# Fitting a helical minibinder to a nucleotidyltransferase domain

How do two helices cover a surface that is greasy in some places and charged in others? That is the chemical problem posed by our target, a nucleotidyltransferase domain-containing protein. The site puts aromatic rings beside acidic side chains and exposed backbone, and a binder has to accommodate all three.

Here is the target: MTRDIQPLLRKIVEILVTEYQPERIILFGSRAYGESDRTSDIDLLILKETDKSFPKRWAEVCELTAEIVGTIPFSPLVITPAELEKRCAKGDQFFEEILTRGKVLYARRG

And here is our starting binder, 64 residues long: QPSRKEIKRRALSALAKVMIDIMELIKEILGEDGGYSFFQLHKLASGVYAAYKRLLEKLLEEEQ

The predicted pose of the binder on its target:
């Protein structure tokens, strides 16, 4: 059952790459760390240059993906490269865990 | 009459706007970044959004 999430993840990534154009998408949380079930959140860290506030970034991604995601809990966390760098410089364990244990689903070529 | 799909879209858009306002207010209260607390707020908002989607689908499907 948990293997069935991979097609959904691919569709989410495709929509985001097409419609949002992020720098990177990283799956984290229980689905990345091997502790998930059918009701577990899909937790995504989305690296994107933007001047919008955190709530507006969240809402935009939720609206873009709403039809594909359906009723599965989906928790997008959108952060800019500068914000991520600042958090890592402070030793933020939350972001450090994502970067070390997370599964990179997409990275834009430089 | 708008379609069922359009009604769902408009309802979800309305919820997203409300959640933006709530999250902005809580961010002002918690301070600059919130750290874990702000991520927990994002997860809560996402959970509400998902539950609302489930309710909408059920209500619209049960209407004649």
């Amino acid at each position: 059952m948990t293997r069935d999430i991979q097609p959904l993840l691919r569709k989410i990534v495709e929509i985001l790459v097409t419609e949002y154009q992020p720098e990177r998408i990283i799956l984290f949380g229980s689905r990345a760390y091997g502790e998930s079930d059918r009701t577990s959140d899909i937790d995504l860290l989305i690296l994107k240059e933007t001047d919008k506030s955190f709530p507006k970034r969240w809402a935009e991604v939720c609206e873009l993906t709403a039809e594909i995601v359906g009723t599965i809990p989906f928790s997008p966390l959108v952060i800019t490269p500068a914000e991520l760098e600042k958090r890592c410089a402070k030793g933020d364990q939350f972001f450090e865990e994502i970067l070390t244990r997370g599964k990179v689903l997409y990275a834009r070529r430089g | 009459q708008p379609s069922r799909k359009e009604i769902k879209r408009r309802a979800l858009s309305a919820l997203a706007k409300v959640m933006i306002d709530i999250m902005e207010l809580i961010k002002e209260i918690l301070g600059e970044d919130g750290g874990y607390s702000f991520f927990q707020l994002h997860k809560l908002a996402s959970g509400v959004y998902a539950a609302y989607k489930r309710l909408l689908e059920k209500l619209l499907e049960e209407e004649q």

The binder's first helix lies along the target helix that carries P55, W58 and E67. Its second helix also meets the target's W58, and reaches across to the strand around S75 and to F94.

All the structures and outcomes we will see are computational predictions, untested by experiment. Each design makes one mutation in the parent sequence, meaning the best binder so far, and is compared with that parent.

## 1. Y49W

For the Y49W variant, the predicted strength of binding grows. The tyrosine, on the binder's second helix, rests against the target's W58 and C62. Tryptophan keeps both and extends to E63, so its broader ring probably covers this helix face better. Nearby contacts shift too: the binder's A16 now meets the target's E63, and its H42 trades W58 for S75 and P76. This becomes the parent sequence.

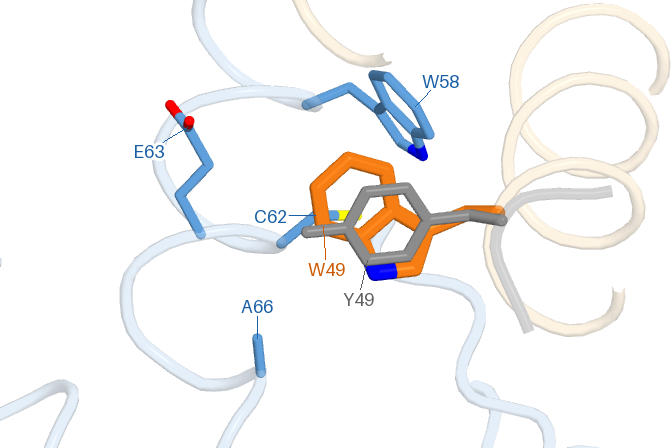
Y49W beside the target's W58, C62, E63 and A66, with the old side chain in gray, the new one in orange and target residues in blue. In every panel, a dashed line is a polar contact in that particular model; a bond that most other predictions lack is treated as absent in the text.

## 2. S46L

If S46L is engineered into this binder, the target is predicted to find it a far looser partner. The serine, midway along the second helix, hydrogen-bonds to the target's W58 and sits against S75. With leucine, no reliable arrangement of the complex emerges. Leucine cannot make that bond and may be too bulky as well. We keep serine.

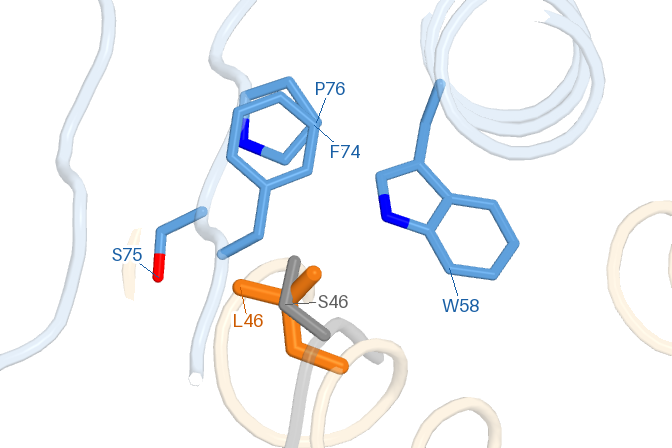
S46L with the target's W58, F74, S75 and P76.

## 3. F39L

Our forecast for F39L reads: probably a neutral change. Early in the second helix, the phenylalanine touches the target's F28 and F94, while leucine reaches only F94. It seems a smaller hydrophobic group can serve here, and the F28 contact is dispensable. With nothing gained, the parent sequence stays.

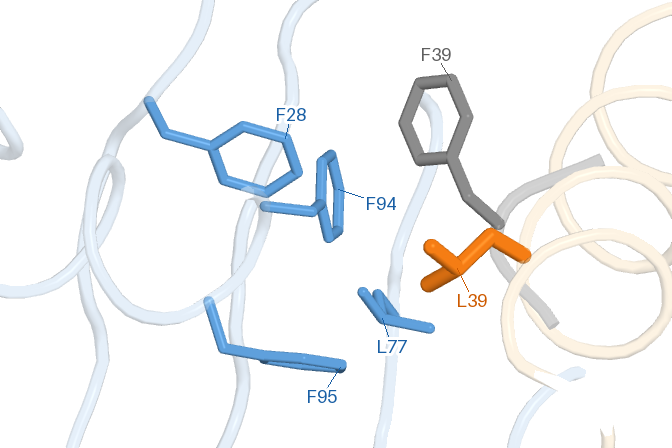
F39L with the target's F28, L77, F94 and F95.

## 4. K5P

With K5P, the binder is expected to bind less tightly. The lysine, near the start of the first helix, forms a salt bridge with the target's E67, and proline finds no lasting contact. The lost charge pair is the likely cost, though proline could also disturb the helix. Lysine stays.

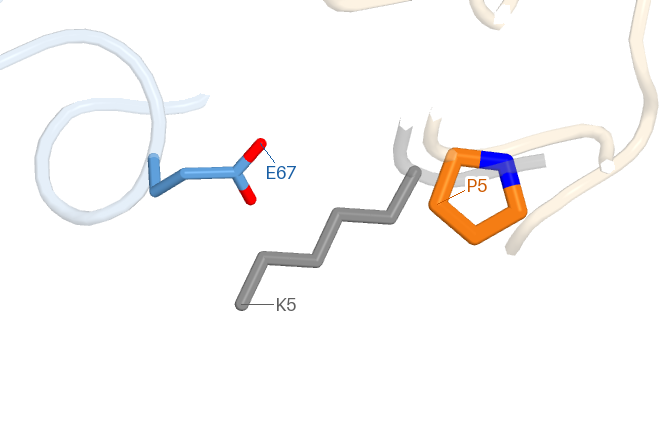
K5P with the target's E67.

## 5. K43L

The K43L change is predicted to hurt binding badly. From the second helix, this lysine pairs with the target's D41 and D43. Leucine has no stable contact with the target, and the binder's W49 also slips off the target's E63. New contacts elsewhere, with the target's P76 backbone and T71, do not compensate. Presumably the aspartates need a positive partner, so we retain K43.

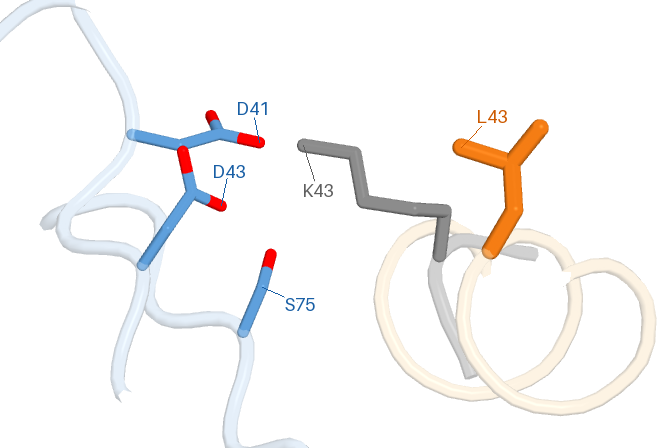
K43L with the target's D41, D43 and S75.

## 6. F38M

When F38M is introduced, the modelled complex is about as tight as before. The phenylalanine, early in the second helix, lies against the target's F54 and F95. Methionine keeps both and adds L77, and the backbone of the binder's G35 gains a hydrogen bond to the target's D92. A flexible hydrophobic chain can apparently replace the ring, but notice that extra contacts need not mean a better design. We stay with phenylalanine.

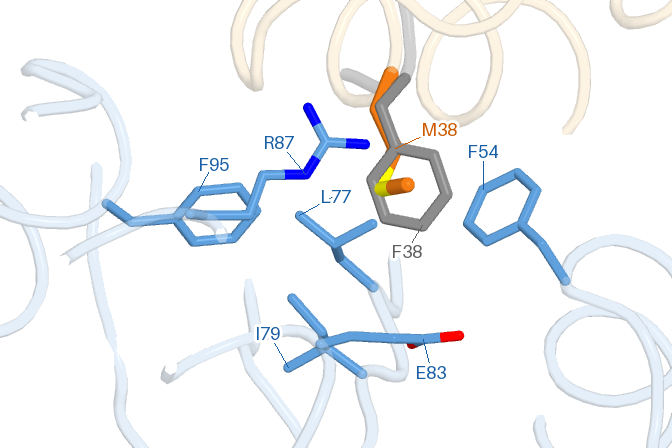
F38M with the target's F54, L77, I79 and F95 among the surrounding residues.

## 7. K43M

For the K43M variant, the computed strength of binding shrinks sharply. Methionine is long and unbranched like lysine, but it cannot form the salt bridges to the target's D41 and D43, and the binder has no convincing placement. Taken with leucine, this suggests that the charge matters more than the shape of the chain. The parent keeps its lysine.

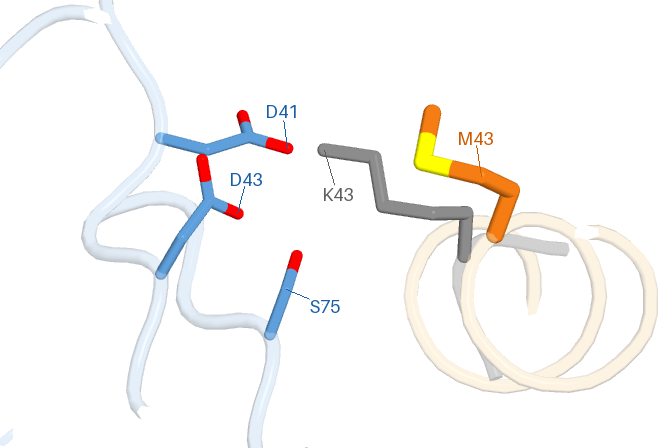
K43M with the target's D41, D43 and S75.

## 8. S46N

If S46N is built into the binder, we expect the target to find it a looser partner. Asparagine preserves serine's hydrogen bond to the target's W58 and its contact with S75. The losses come nearby: the binder's K43 lets go of the target's D43, and its W49 leaves E63. The larger side chain may nudge the helix out of position, even while doing a better job than leucine. Serine remains.

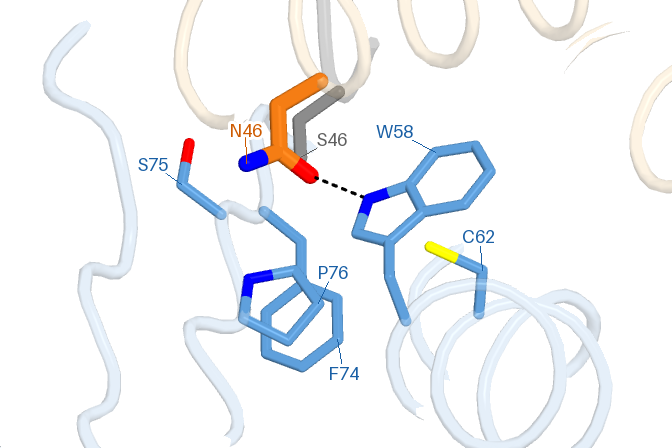
S46N with the target's W58, C62, F74, S75 and P76.

## 9. A45T

Our forecast for A45T reads: probably a much worse binder. This alanine on the second helix puts its methyl group against the target's W58. With threonine, there is no dependable model of the complex, so we have no new contacts to inspect. A branched, partly polar side chain may not fit so close to the ring. We keep alanine.

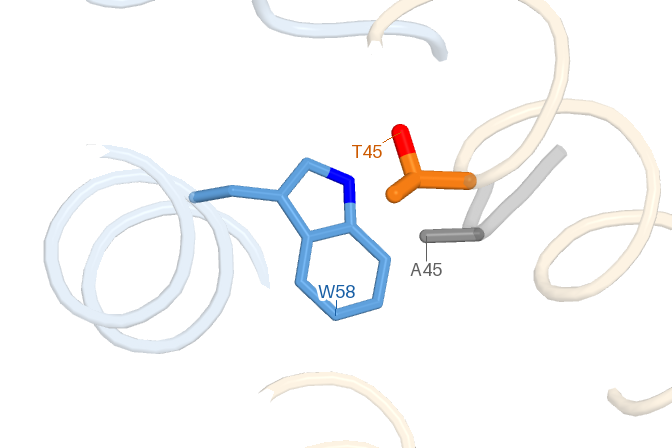
A45T with the target's W58.

## 10. H42T

With H42T, the binder is expected to bind far more tightly. The histidine, on the second helix, touches the target's F54, S75, P76 and L77 and hydrogen-bonds to the S75 backbone. Threonine retains only the packing against S75 and P76, while the binder's F39 picks up the target's D43.

Those contacts alone do not explain the gain. One possibility is that histidine crowds the interface and a compact residue lets the helix settle against the strand. The parent sequence is now Y49W/H42T.

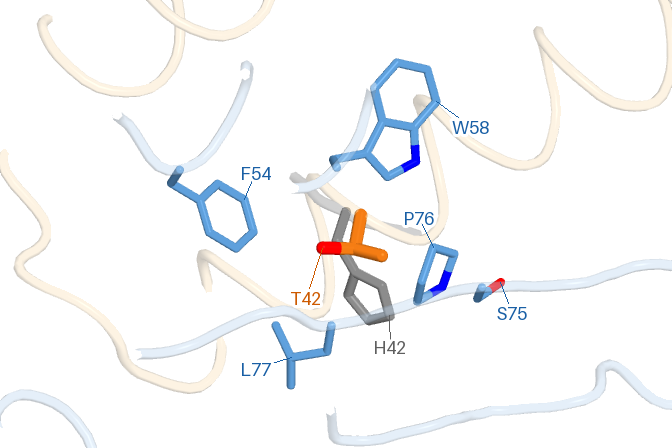
H42T with the target's F54, W58, S75, P76 and L77.

## 11. M23Q

The M23Q change hurts predicted binding severely. From the first helix, methionine nestles against the target's F54, P55 and W58, whereas glutamine only grazes F54 and P55. Contacts rearrange along that helix: the binder's L12 comes onto the target, while its K5, A16 and I20 lose the target's E67, E63 and K56, respectively. A polar amide is probably a poor match for this hydrophobic patch. Methionine stays.

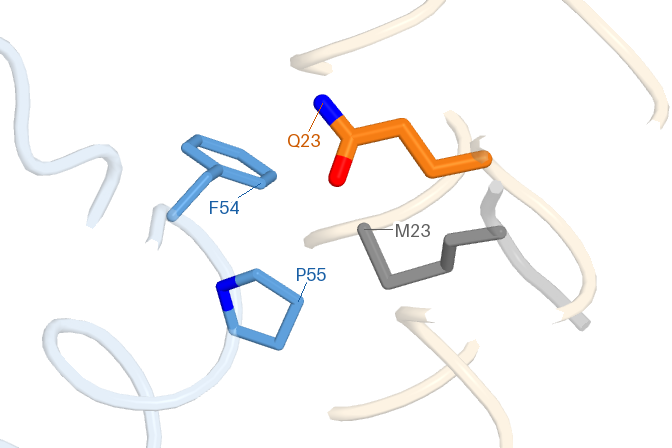
M23Q with the target's F54 and P55, the old binder superimposed on the new pose.

## 12. S46A

When S46A is introduced, the predicted complex is much weaker. In the current parent, serine hydrogen-bonds to both the target's W58 and the backbone of F74, and rests on S75. Alanine merely touches F74, and the binder's T42 shifts from the target's P76 toward W58.

This mutation removes only the hydroxyl, so excess bulk cannot be the explanation. Together with leucine and asparagine, it suggests that the position needs to be both small and able to hydrogen-bond. We keep serine.

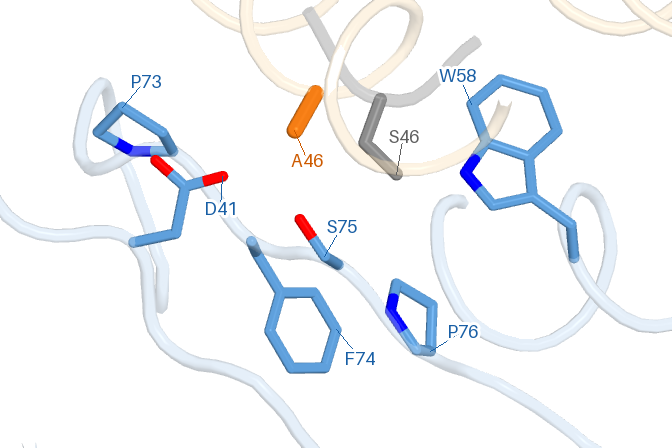
S46A with the target's W58, F74, S75 and P76 among the surrounding residues.

## 13. A45M

For the A45M variant, the modelled strength of binding drops steeply. Methionine touches the target's W58 just as alanine does, so the contacts offer no explanation. Since it is neither branched nor polar, the simplest reading that also covers threonine is a shortage of room. Alanine remains in the parent sequence.

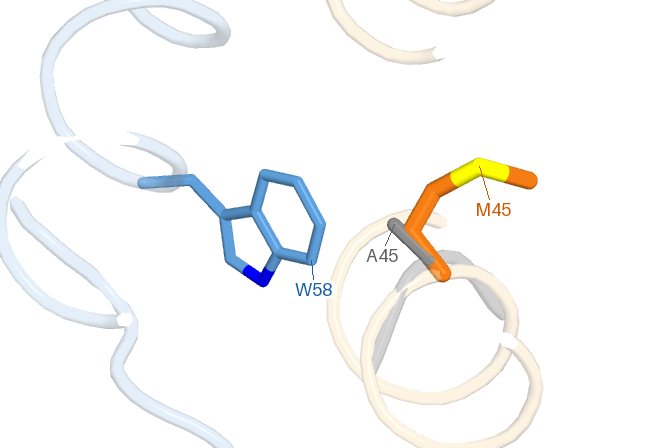
A45M with the target's W58.

## 14. G34T

If G34T is engineered into this binder, the target is predicted to find it a tighter partner. We are now in the loop between the binder's helices, where glycine just brushes the target's R87. Threonine brushes R87 and D92, and the binder's T42 gains contact with the target's L77. Such light touches hardly account for the improvement; threonine may instead steady the loop, since it allows fewer backbone shapes than glycine. The parent sequence becomes Y49W/H42T/G34T.

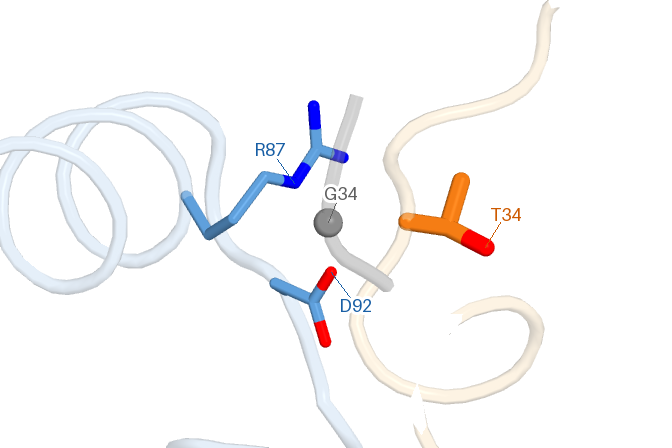
G34T with the target's R87 and D92, the old binder superimposed on the new pose.

## 15. A45L

Our forecast for A45L reads: probably a far worse binder. Like alanine, leucine lies against the target's W58. But the binder's D33 loses its backbone hydrogen bond to the target's R87, and its F38 and L41 come away from I79 and F54, respectively. Fresh contacts with the target's L77 and T71 do not make up for it. This is what we might see if extra bulk tilts the second helix. We retain alanine.

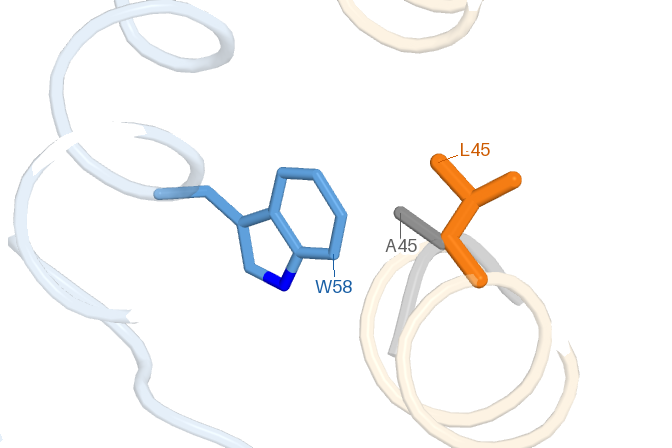
A45L with the target's W58.

## 16. F38H

With F38H, the binder is expected to bind about as tightly. Phenylalanine now contacts the target's F54, I79 and F95, and histidine holds on to F54 and I79. Since methionine is also tolerated, this position seems to accept fairly large side chains of differing chemistry. The parent sequence is unchanged.

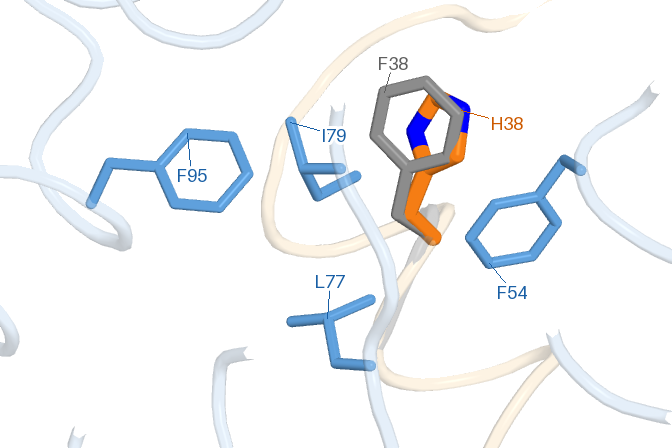
F38H with the target's F54, L77, I79 and F95.

## 17. A45K

The A45K change is predicted to do serious harm to binding. A long, charged side chain replaces the methyl group facing the target's W58, and no trustworthy placement of the binder results. Burying a charge could add to the cost, but what lysine shares with threonine, methionine and leucine is being larger than alanine. Alanine stays.

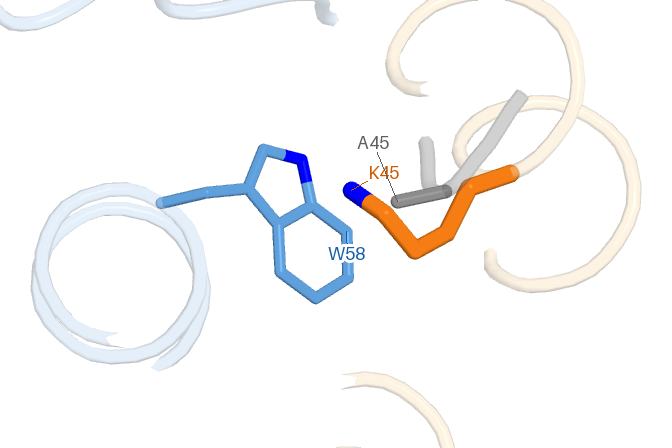
A45K with the target's W58.

## 18. Y36W

When Y36W is introduced, the computed complex is essentially no different in strength. Near the start of the second helix, tyrosine only skims the target's F94, and tryptophan does the same. A larger ring presumably has little to offer where so little of it meets the target. We keep tyrosine.

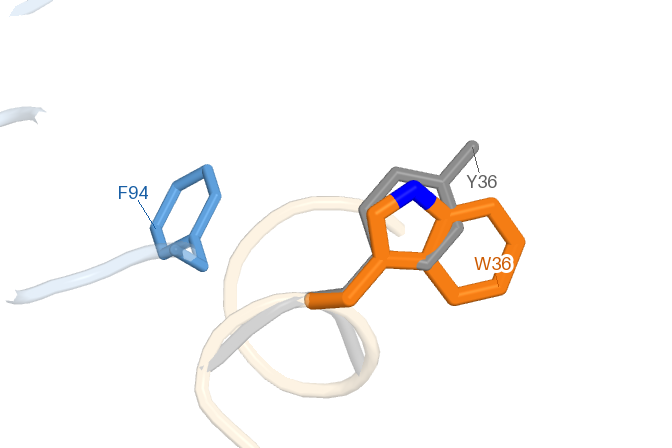
Y36W with the target's F94.

## What this target wants from a binder

The best design is G34T/H42T/Y49W, which is predicted to bind far better than our starting binder and has a confidently modelled interface.

Here is its sequence: QPSRKEIKRRALSALAKVMIDIMELIKEILGEDTGYSFFQLTKLASGVWAAYKRLLEKLLEEEQ

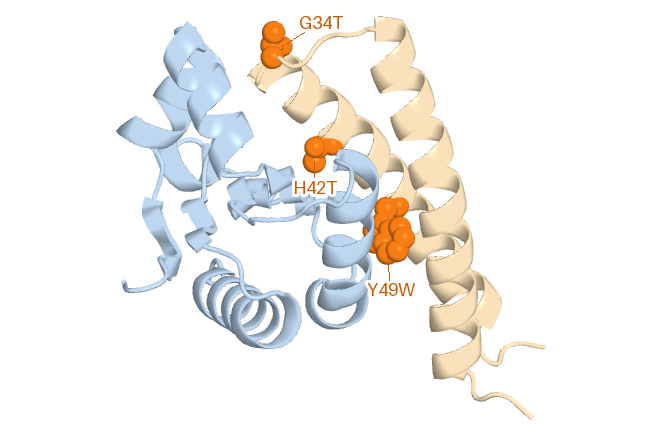
The whole final complex, with the target in pale blue, the binder in pale orange and the side chains that differ from the start as orange spheres.

The predictions favor a close fit around the target's W58. On the binder, that means alanine at 45, serine at 46 to hydrogen-bond with W58 and the F74 backbone, and a broad tryptophan at 49. A hydrophobic methionine at 23 covers the target's F54, P55 and W58 from the other helix.

They also favor positive charge opposite the target's acids, with binder K43 facing D41 and D43, and binder K5 facing E67. Compact threonine is preferred to histidine at binder position 42, against the target's strand, and threonine is preferred to glycine at 34 in the loop. Binder positions 36, 38 and 39 tolerate the substitutions tried, without gaining from them.

What the predictions tell us to avoid on the binder is anything larger than alanine at 45, added bulk or a missing hydroxyl at 46, a polar amide at 23, an uncharged residue at 43 and proline at 5.